Q: The target is an AltA1 domain containing protein from Pyrenophora: MRFITLAALFGAAAMAQPAREDPTEKLFISNYAISTTPNAFPTMSFRISAKNATHLVCATGKYQYQDLMMNSFECPFPDGSSKYRFNVARSNTERSGYKFSLAHELAPGFGVSAINVTIPTVCAAARPGYVTCVQNGPYVGKMTTLG

The starting design is a 79-residue minibinder: MLSFYIDILLAMLAVGRPEPTIDETIEDSKEVLKDNGMDDELEEFEKAVEQYEAVKDDPEALAKLLEENGVEPISRTVN

This is the structural model for those sequences.
Amino acid sequence: MRFITLAALFGAAAMAQPAREDPTEKLFISNYAISTTPNAFPTMSFRISAKNATHLVCATGKYQYQDLMMNSFECPFPDGSSKYRFNVARSNTERSGYKFSLAHELAPGFGVSAINVTIPTVCAAARPGYVTCVQNGPYVGKMTTLG
Amino acid sequence: MLSFYIDILLAMLAVGRPEPTIDETIEDSKEVLKDNGMDDELEEFEKAVEQYEAVKDDPEALAKLLEENGVEPISRTVN
Repeated sequence: MRFITLAALFGAAAMAQPAREDPTEKLFISNYAISTTPNAFPTMSFRISAKNATHLVCATGKYQYQDLMMNSFECPFPDGSSKYRFNVARSNTERSGYKFSLAHELAPGFGVSAINVTIPTVCAAARPGYVTCVQNGPYVGKMTTLG
Repeated sequence: MLSFYIDILLAMLAVGRPEPTIDETIEDSKEVLKDNGMDDELEEFEKAVEQYEAVKDDPEALAKLLEENGVEPISRTVN
């Protein structure tokens, strides 16, 4: 092994990426609801307001009948296009702390802005085996560019 | 048929959410059902909304609606 290979590993400092523009995007979530049963993928719905969205609906509705290996769901604009999507965290089965991630697909070459979200909720027992939780209080978050 | 959206309505009633919040959520639920082509579920949801509207100002009738559907609040702590 020669010294040259070690020096090559440390020679990349000059190739640092340019600083990104302000990566932050304010996110408001309202009307969050989730329904769970022990052996099923959770069903959820909420609205988002952010840089390119005003009261945009996000739901597992139509997509909840798709392959369960796909846990990514779109939040389509009224014209059917989509720049926002969310993923449901399968590891979170606790009734009060369900988590999801939300992503905003930016213009080509600008990447993705994202956040991991936990919504404070209050819950009720519902149909046998089901628990339904609804948003308790306002939620404001900050999406940042992945990377 | 019981659905997620009827469950939301009943849960909001059981935990005592304010009427403006319930009304906003009703409209959101209708929009989602319509946008996903879930016409049968939308029809059932609208029937549930009519039941709520008929009893929302009568606490005894509202409590009976919740009891008939087996819906009750549960205690939770979110940190």

Where do they meet?

A: Mostly on the target's strands. Binder helix 1 lies across target Ala33, Ser35, Thr132 and Val134, helix 2 faces target Asn31 and Arg47, and a late binder loop runs alongside target Cys123 to Ala125. All structures and binding outcomes here are computed predictions, not measurements.

Q: What does Phe4→His + Val15→Gly + Gly70→Met do to the binder?

A: Predicted affinity falls sharply, and the design cannot be placed reliably. In helix 1, Phe4 originally covers target residues 33–35 and 43–45, and Val15 rests on target Val122; loop residue Gly70 only grazes the site. A more polar ring and a missing side chain plausibly weaken both helix contacts.

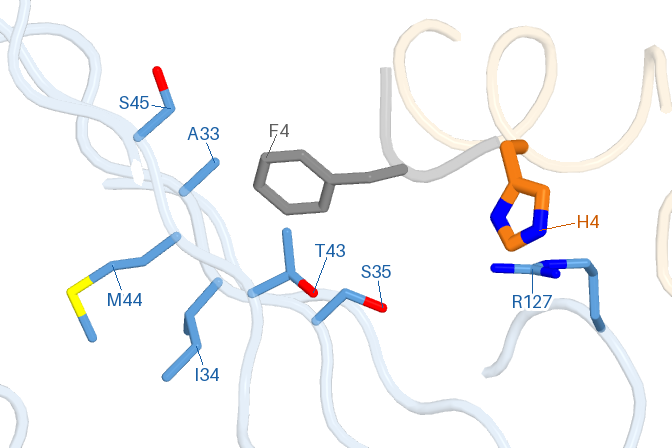
Phe4→His overlaid on the earlier pose, with the old side chain gray, the new one orange and target residues, including Ala33, Ser35 and Thr43, blue. The close-ups each come from a single predicted structure, whose polar contacts are dashed; the description keeps to bonds found in a majority of the models.

Q: And Phe4→Leu + Val15→Leu?

A: There is a large fall in predicted affinity. Leu4 keeps only target Ser35 and Thr43 from the ring's patch. Leu15 reaches beyond target Val122 to Cys123 and Ala124, but that apparently cannot replace a broad aromatic face.

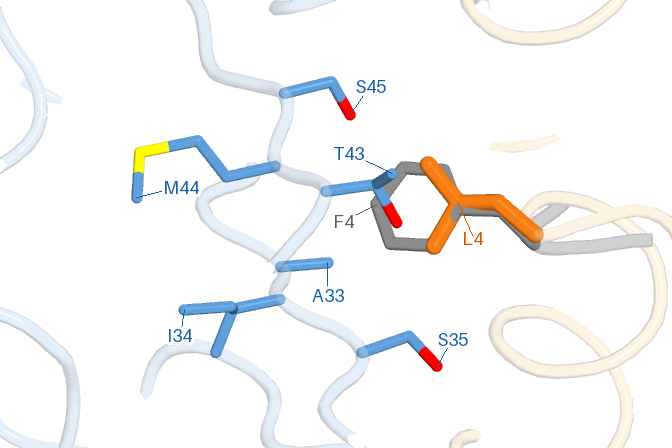
Phe4→Leu beside target Ala33 to Ser35 and Thr43 to Ser45.

Q: How about Val32→Phe + Pro73→Ile?

A: Predicted affinity falls steeply. In helix 2, Phe32 keeps target Ala59 but trades Val57 for Gly61, while binder Arg17 loses its packing on target Val134. Loop position 73 stays peripheral. The ring may be too bulky for the valine's place.

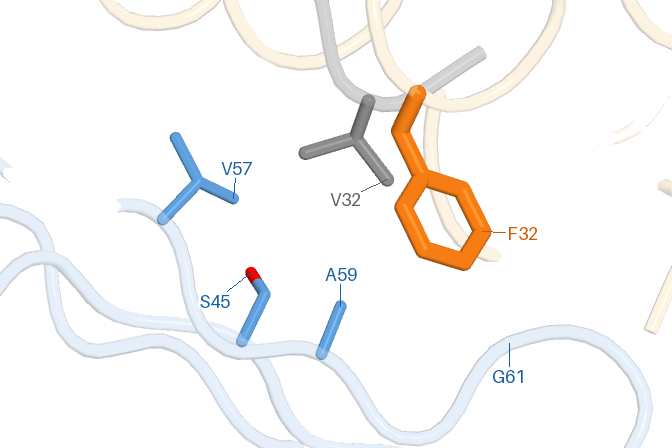
Val32→Phe with target Val57, Ala59 and Gly61.

Q: What comes of Val15→Glu + Asn36→Asp + Glu41→Val?

A: Predicted affinity falls a long way, with no dependable bound structure. Glu15 puts a charge where valine meets the nonpolar target Val122. Asp36, in helix 2, lacks the amide that lets asparagine donate a hydrogen bond to target Lys62's backbone. Either could hurt; Glu41, in helix 3, has no lasting contact to lose.

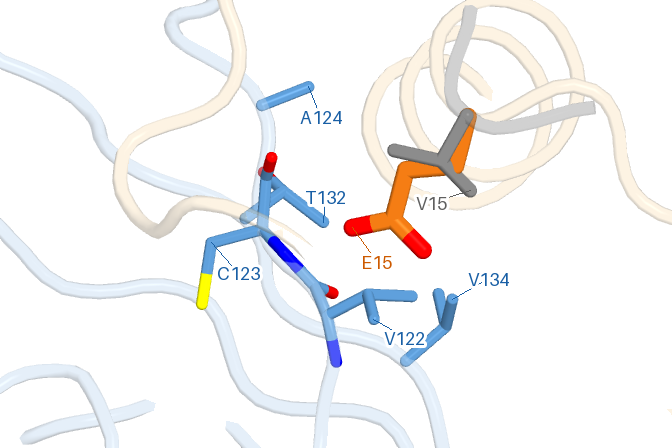
Val15→Glu on the earlier pose, near target Val122 and Val134.

Q: What about Asp7→Asn + Ile8→Val + Glu24→Ser?

A: Predicted affinity rises, making this the incumbent, the best design so far and the base for further mutations. In helix 1, Asn7 gives up the salt bridge to target Arg127, and Val8 still sits on target Ala33. In helix 2, Ser24 only brushes target Asn31, where glutamate packs. These lighter contacts do not explain the gain.

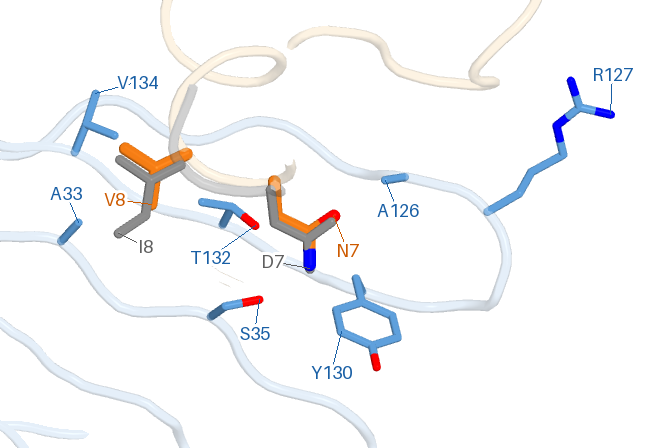
Asp7→Asn + Ile8→Val with target Ala33, Arg127 and Thr132.

Q: From there, Phe4→Leu + Ala14→Ser + Gly70→Asn?

A: Predicted affinity falls far below the incumbent's, and the binder's position becomes uncertain. Ala14, in helix 1, and Gly70 only skim the target, so the lost Phe4 ring is the natural suspect, though not an isolated one.

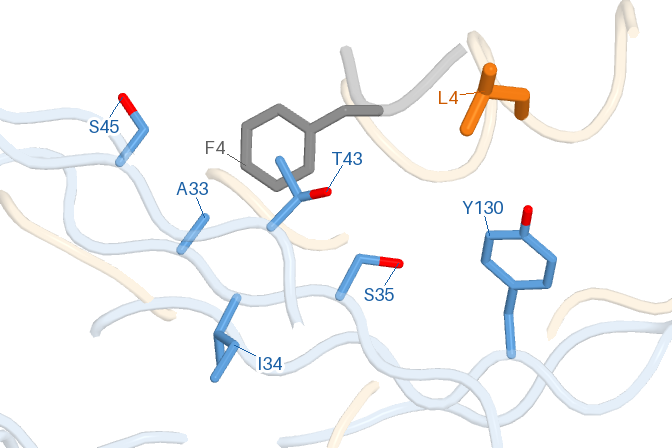
Phe4→Leu on the earlier pose, near target Ala33, Ser35 and Thr43.

Q: How does Val8→Leu + Val71→Tyr + Ile74→Tyr fare?

A: It brings a steep fall in predicted affinity. Leu8 keeps target Ala33, and Tyr71 gains packing along target Ala124 to Ala126. But Tyr74 loses all of isoleucine's steady contacts, including packing on target Val131 and a backbone hydrogen bond to target Cys123. Binder Glu72's backbone bond to target Ala125 also goes, suggesting that Ile74 holds this loop against the strand.

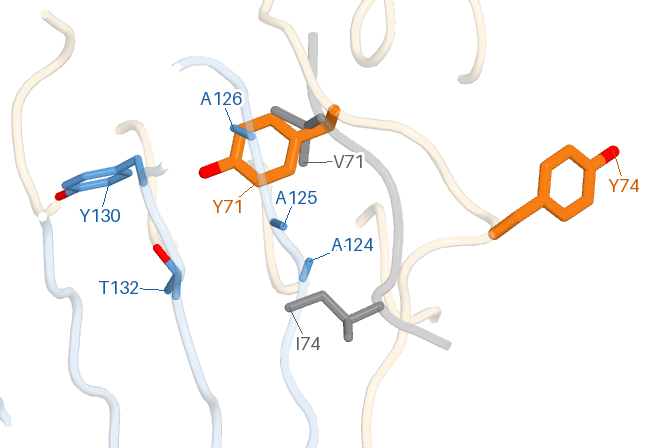
Val71→Tyr + Ile74→Tyr near target Ala124 to Ala126, with the old binder overlaid on the new pose.

Q: And Asn7→Thr + Asp28→Tyr?

A: Predicted affinity falls heavily, and no trustworthy complex emerges. Asn7 has little contact, but Asp28, in helix 2, forms a salt bridge with target Arg47 that a bulky, neutral tyrosine cannot supply.

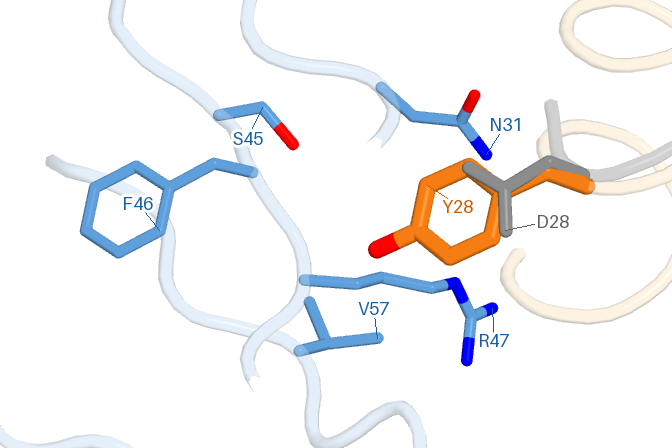
Asp28→Tyr on the earlier pose, near target Asn31, Arg47 and Val57.

Q: What happens with Val15→Met + Ile74→His?

A: The fall in predicted affinity is large. The binder shifts, and Met15 adds target Ala124 and Val134 to its contacts, while binder Arg17 loses Val134. His74, like tyrosine, finds no stable contact, so a ring seems a poor substitute for the branched isoleucine.

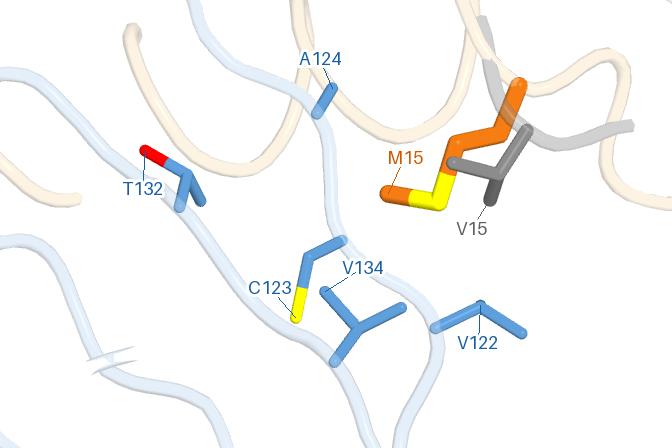
Val15→Met with target Val122, Ala124 and Val134.

Q: What of Ala11→Leu + Ser24→Asp + Asn69→Gln?

A: Predicted affinity falls sharply, leaving the binding mode unresolved. Ala11, in helix 1, sits against target Thr132, where leucine may not fit. In the incumbent, Ser24 hardly reaches target Asn31, and Asn69, in helix 4, has no steady partner.

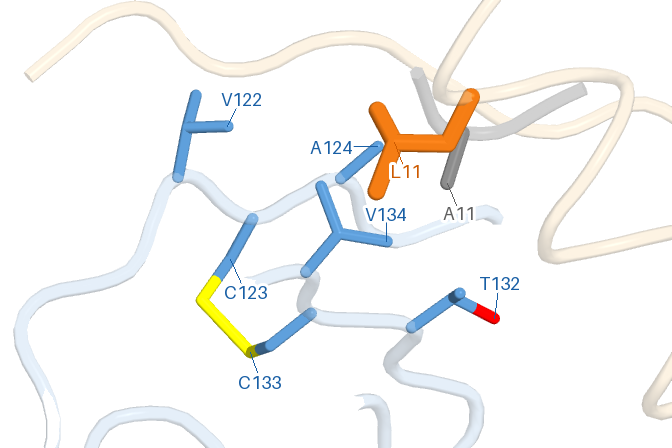
Ala11→Leu with target Val122, Thr132 and Val134.

Q: And Val8→Ile + Ala14→Ile + Ile74→Leu?

A: Predicted affinity again falls far, without a reliable placement. Ile8 merely restores the starting residue over target Ala33. Likelier causes are added bulk at position 14, beside target Ala124, or altered branching at the closely packed position 74.

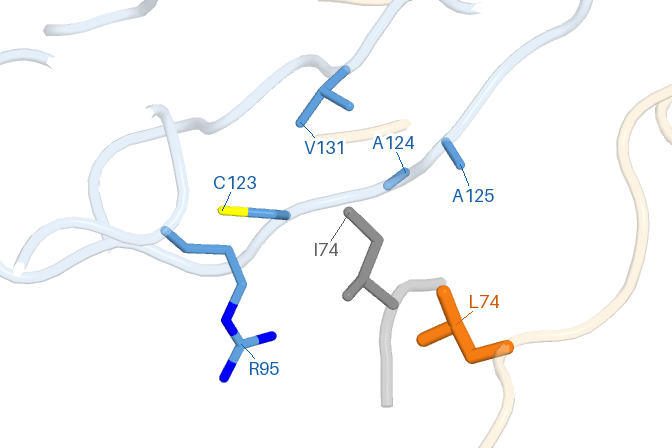
Ile74→Leu on the earlier pose, near target Cys123 to Ala125 and Val131.

Q: What does Phe4→Leu + Val15→Ile + Val32→Leu give?

A: A large fall in predicted affinity, and no clear bound arrangement. The original residues rest on the target's Ala33 patch, Val122 and Val57 respectively. All three stay hydrophobic, which suggests that shape matters as well as nonpolar character.

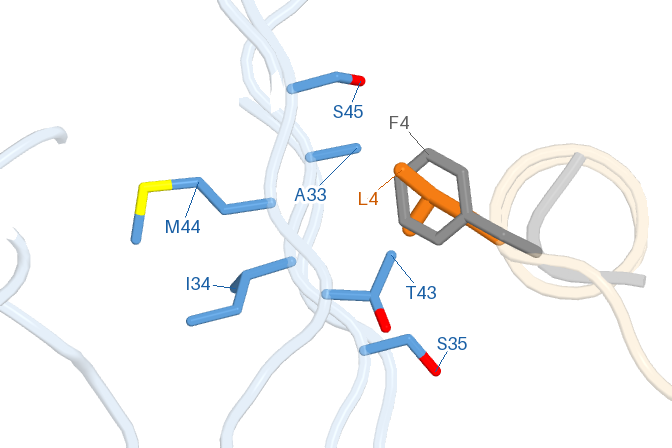
Phe4→Leu among target Ala33, Ser35, Thr43 and Ser45.

Q: How about Phe4→Leu + Asn7→Thr?

A: Predicted affinity falls steeply, and the new contacts are too uncertain to read. Asn7 only grazes the target, whereas Phe4 spans neighbouring strands. That points toward the ring, although Thr7 also appears in an earlier losing design.

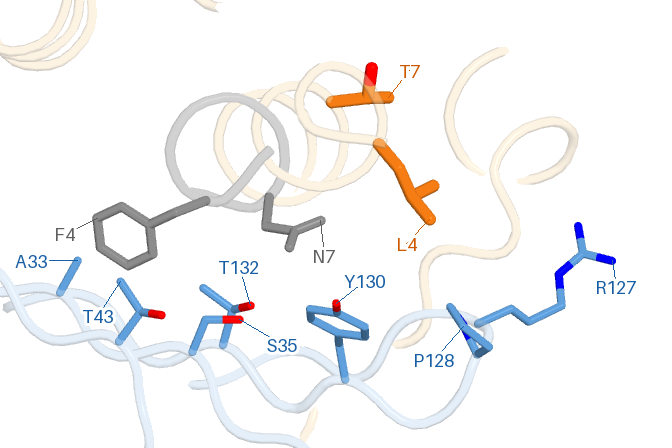
Phe4→Leu + Asn7→Thr on the earlier pose, near target Ser35, Thr43 and Arg127.

Q: And Asp28→Asn + Glu68→Asp?

A: Predicted affinity falls by a wide margin, with no settled placement. Glu68, in helix 4, makes no steady contact. Asn28 keeps aspartate's size but not its charge, so losing the salt bridge to target Arg47 is the likely cause.

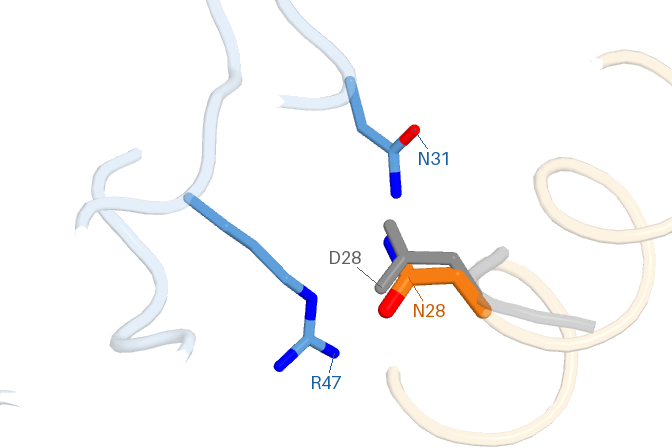
Asp28→Asn on the earlier pose, near target Asn31 and Arg47.

Q: What about Ala14→Trp + Glu31→Trp + Gly70→Val?

A: A sharp fall in predicted affinity follows, and the complex is poorly defined. Trp31 removes another helix 2 acid paired with target Arg47. The other mutations enlarge small residues beside target Ala124 to Arg127, possibly crowding that strand.

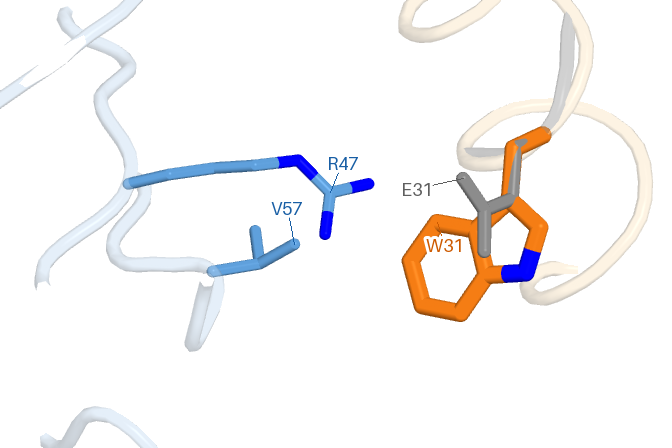
Glu31→Trp on the earlier pose, near target Arg47 and Val57.

Q: How does Leu2→Phe + Asp28→Glu + Glu67→Met compare?

A: Predicted affinity falls, though less severely. Glu28 retains the salt bridge to target Arg47 and adds a hydrogen bond to target Asn31. Phe2, near the binder's start, stays marginal, and Met67, in helix 4, has no steady partner. Keeping the charge may limit the damage, but the contacts do not explain the fall.

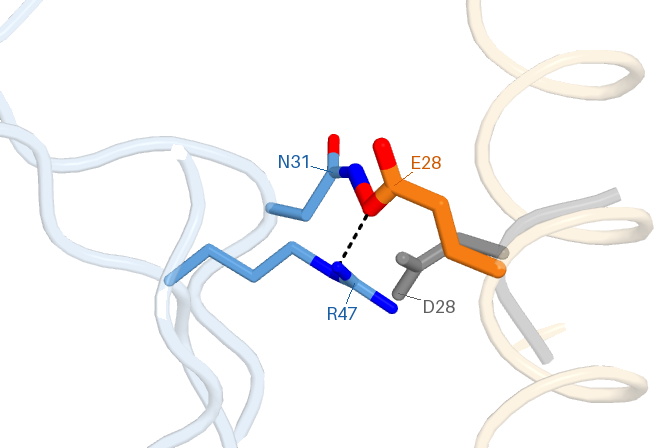
Asp28→Glu with target Asn31 and Arg47.

Q: And Glu72→Asp + Pro73→Val?

A: Predicted affinity is essentially unchanged, so the incumbent stays. Asp72 keeps the backbone hydrogen bond to target Ala125, which does not involve its side chain, and position 73 remains peripheral. Binder Glu31 loses its salt bridge to target Arg47 but gains packing on target Val57.

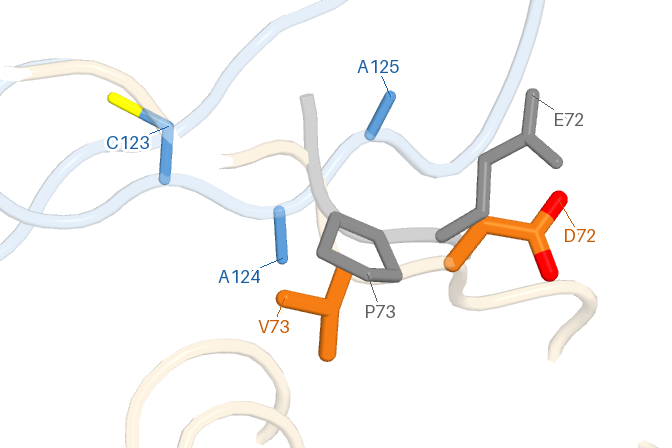
Glu72→Asp + Pro73→Val alongside target Cys123 to Ala125.

Q: What happens with Asn7→Asp + Arg17→Leu?

A: Predicted affinity rises, and this design becomes the incumbent. Asp7 restores the salt bridge to target Arg127. Leu17, in the loop after helix 1, loses arginine's hydrogen bond to target Asn136 but stays on target Val134, a suitably nonpolar partner. The binder also shifts: its Thr25 meets target Asn31, and its Glu27 replaces Glu31 in pairing with target Arg47. Neither mutation can be credited alone.

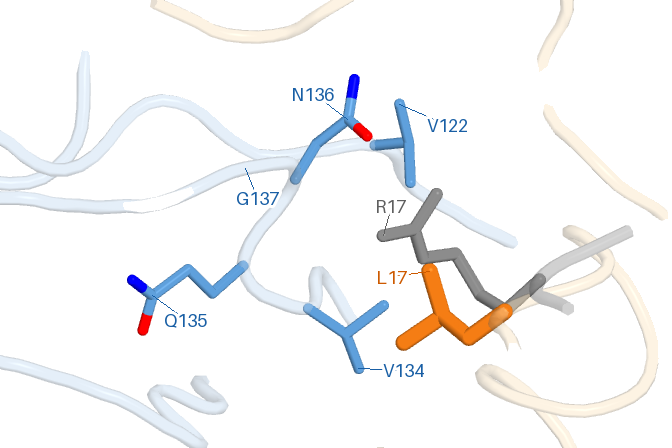
Arg17→Leu with target Val122, Val134 and Asn136.

Q: From that design, Asp7→Ser + Ala11→Leu?

A: Predicted affinity falls greatly, and the binder has no convincing position. Serine cannot form the salt bridge to target Arg127, but the Asn7 design manages without it. Suspicion therefore leans toward Leu11 crowding target Thr132.

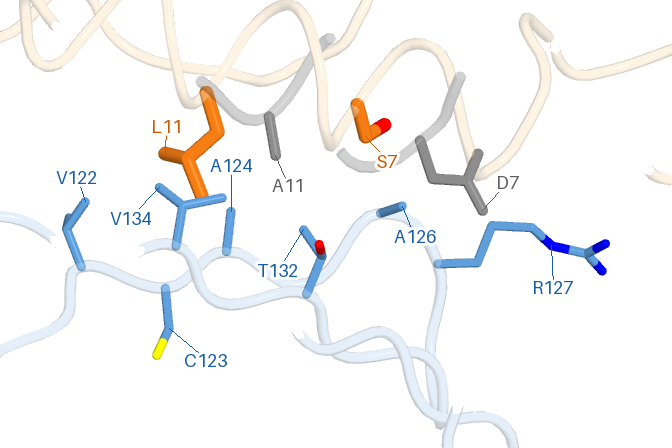
Asp7→Ser + Ala11→Leu with target Arg127, Thr132 and Val134.

Q: Which design is best overall?

A: The one carrying Ile8→Val + Arg17→Leu + Glu24→Ser, with position 7 back at aspartate. Its predicted affinity is far above the start's, and its interface is modelled with confidence.

Its sequence is: MLSFYIDVLLAMLAVGLPEPTIDSTIEDSKEVLKDNGMDDELEEFEKAVEQYEAVKDDPEALAKLLEENGVEPISRTVN

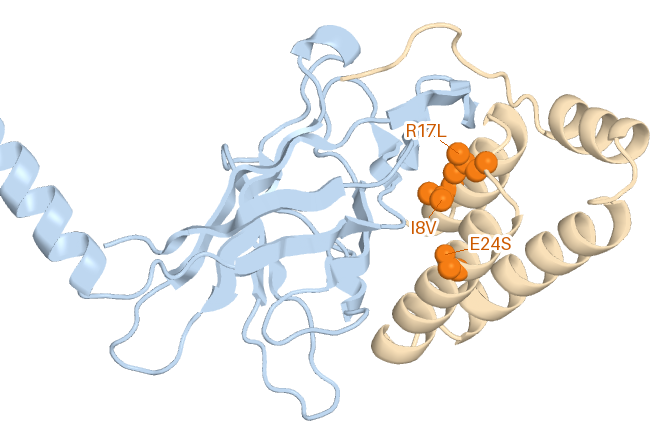
The whole final complex, with the target pale blue, the binder pale orange and the side chains changed by Ile8→Val + Arg17→Leu + Glu24→Ser as orange spheres.

Q: So what does this target want from a binder?

A: Every design changes several residues, so individual roles are inferences. The predictions favor closely fitted hydrophobic groups: the binder's Phe4 ring across the target strands bearing Ala33 and Thr43, and its Ile74 against target Val131, with the loop backbone bonded to target Cys123 and Ala125. Elsewhere they favor compact binder residues, with Val8, Ala11, Val15 and Val32 on target Ala33, Thr132, Val122 and Ala59 respectively, plus a nonpolar Leu17 on target Val134.

Among polar contacts, they favor an acid at binder position 28, preferably aspartate, facing target Arg47. The best design also pairs Asp7 with target Arg127 and offers hydrogen bonds from Ser24 and Thr25 to target Asn31. Binder positions 72 and 73 appear more tolerant. The predictions argue against replacing Phe4, Val15 or Ile74, neutralizing Asp28, or enlarging Ala11, Ala14 or Val32.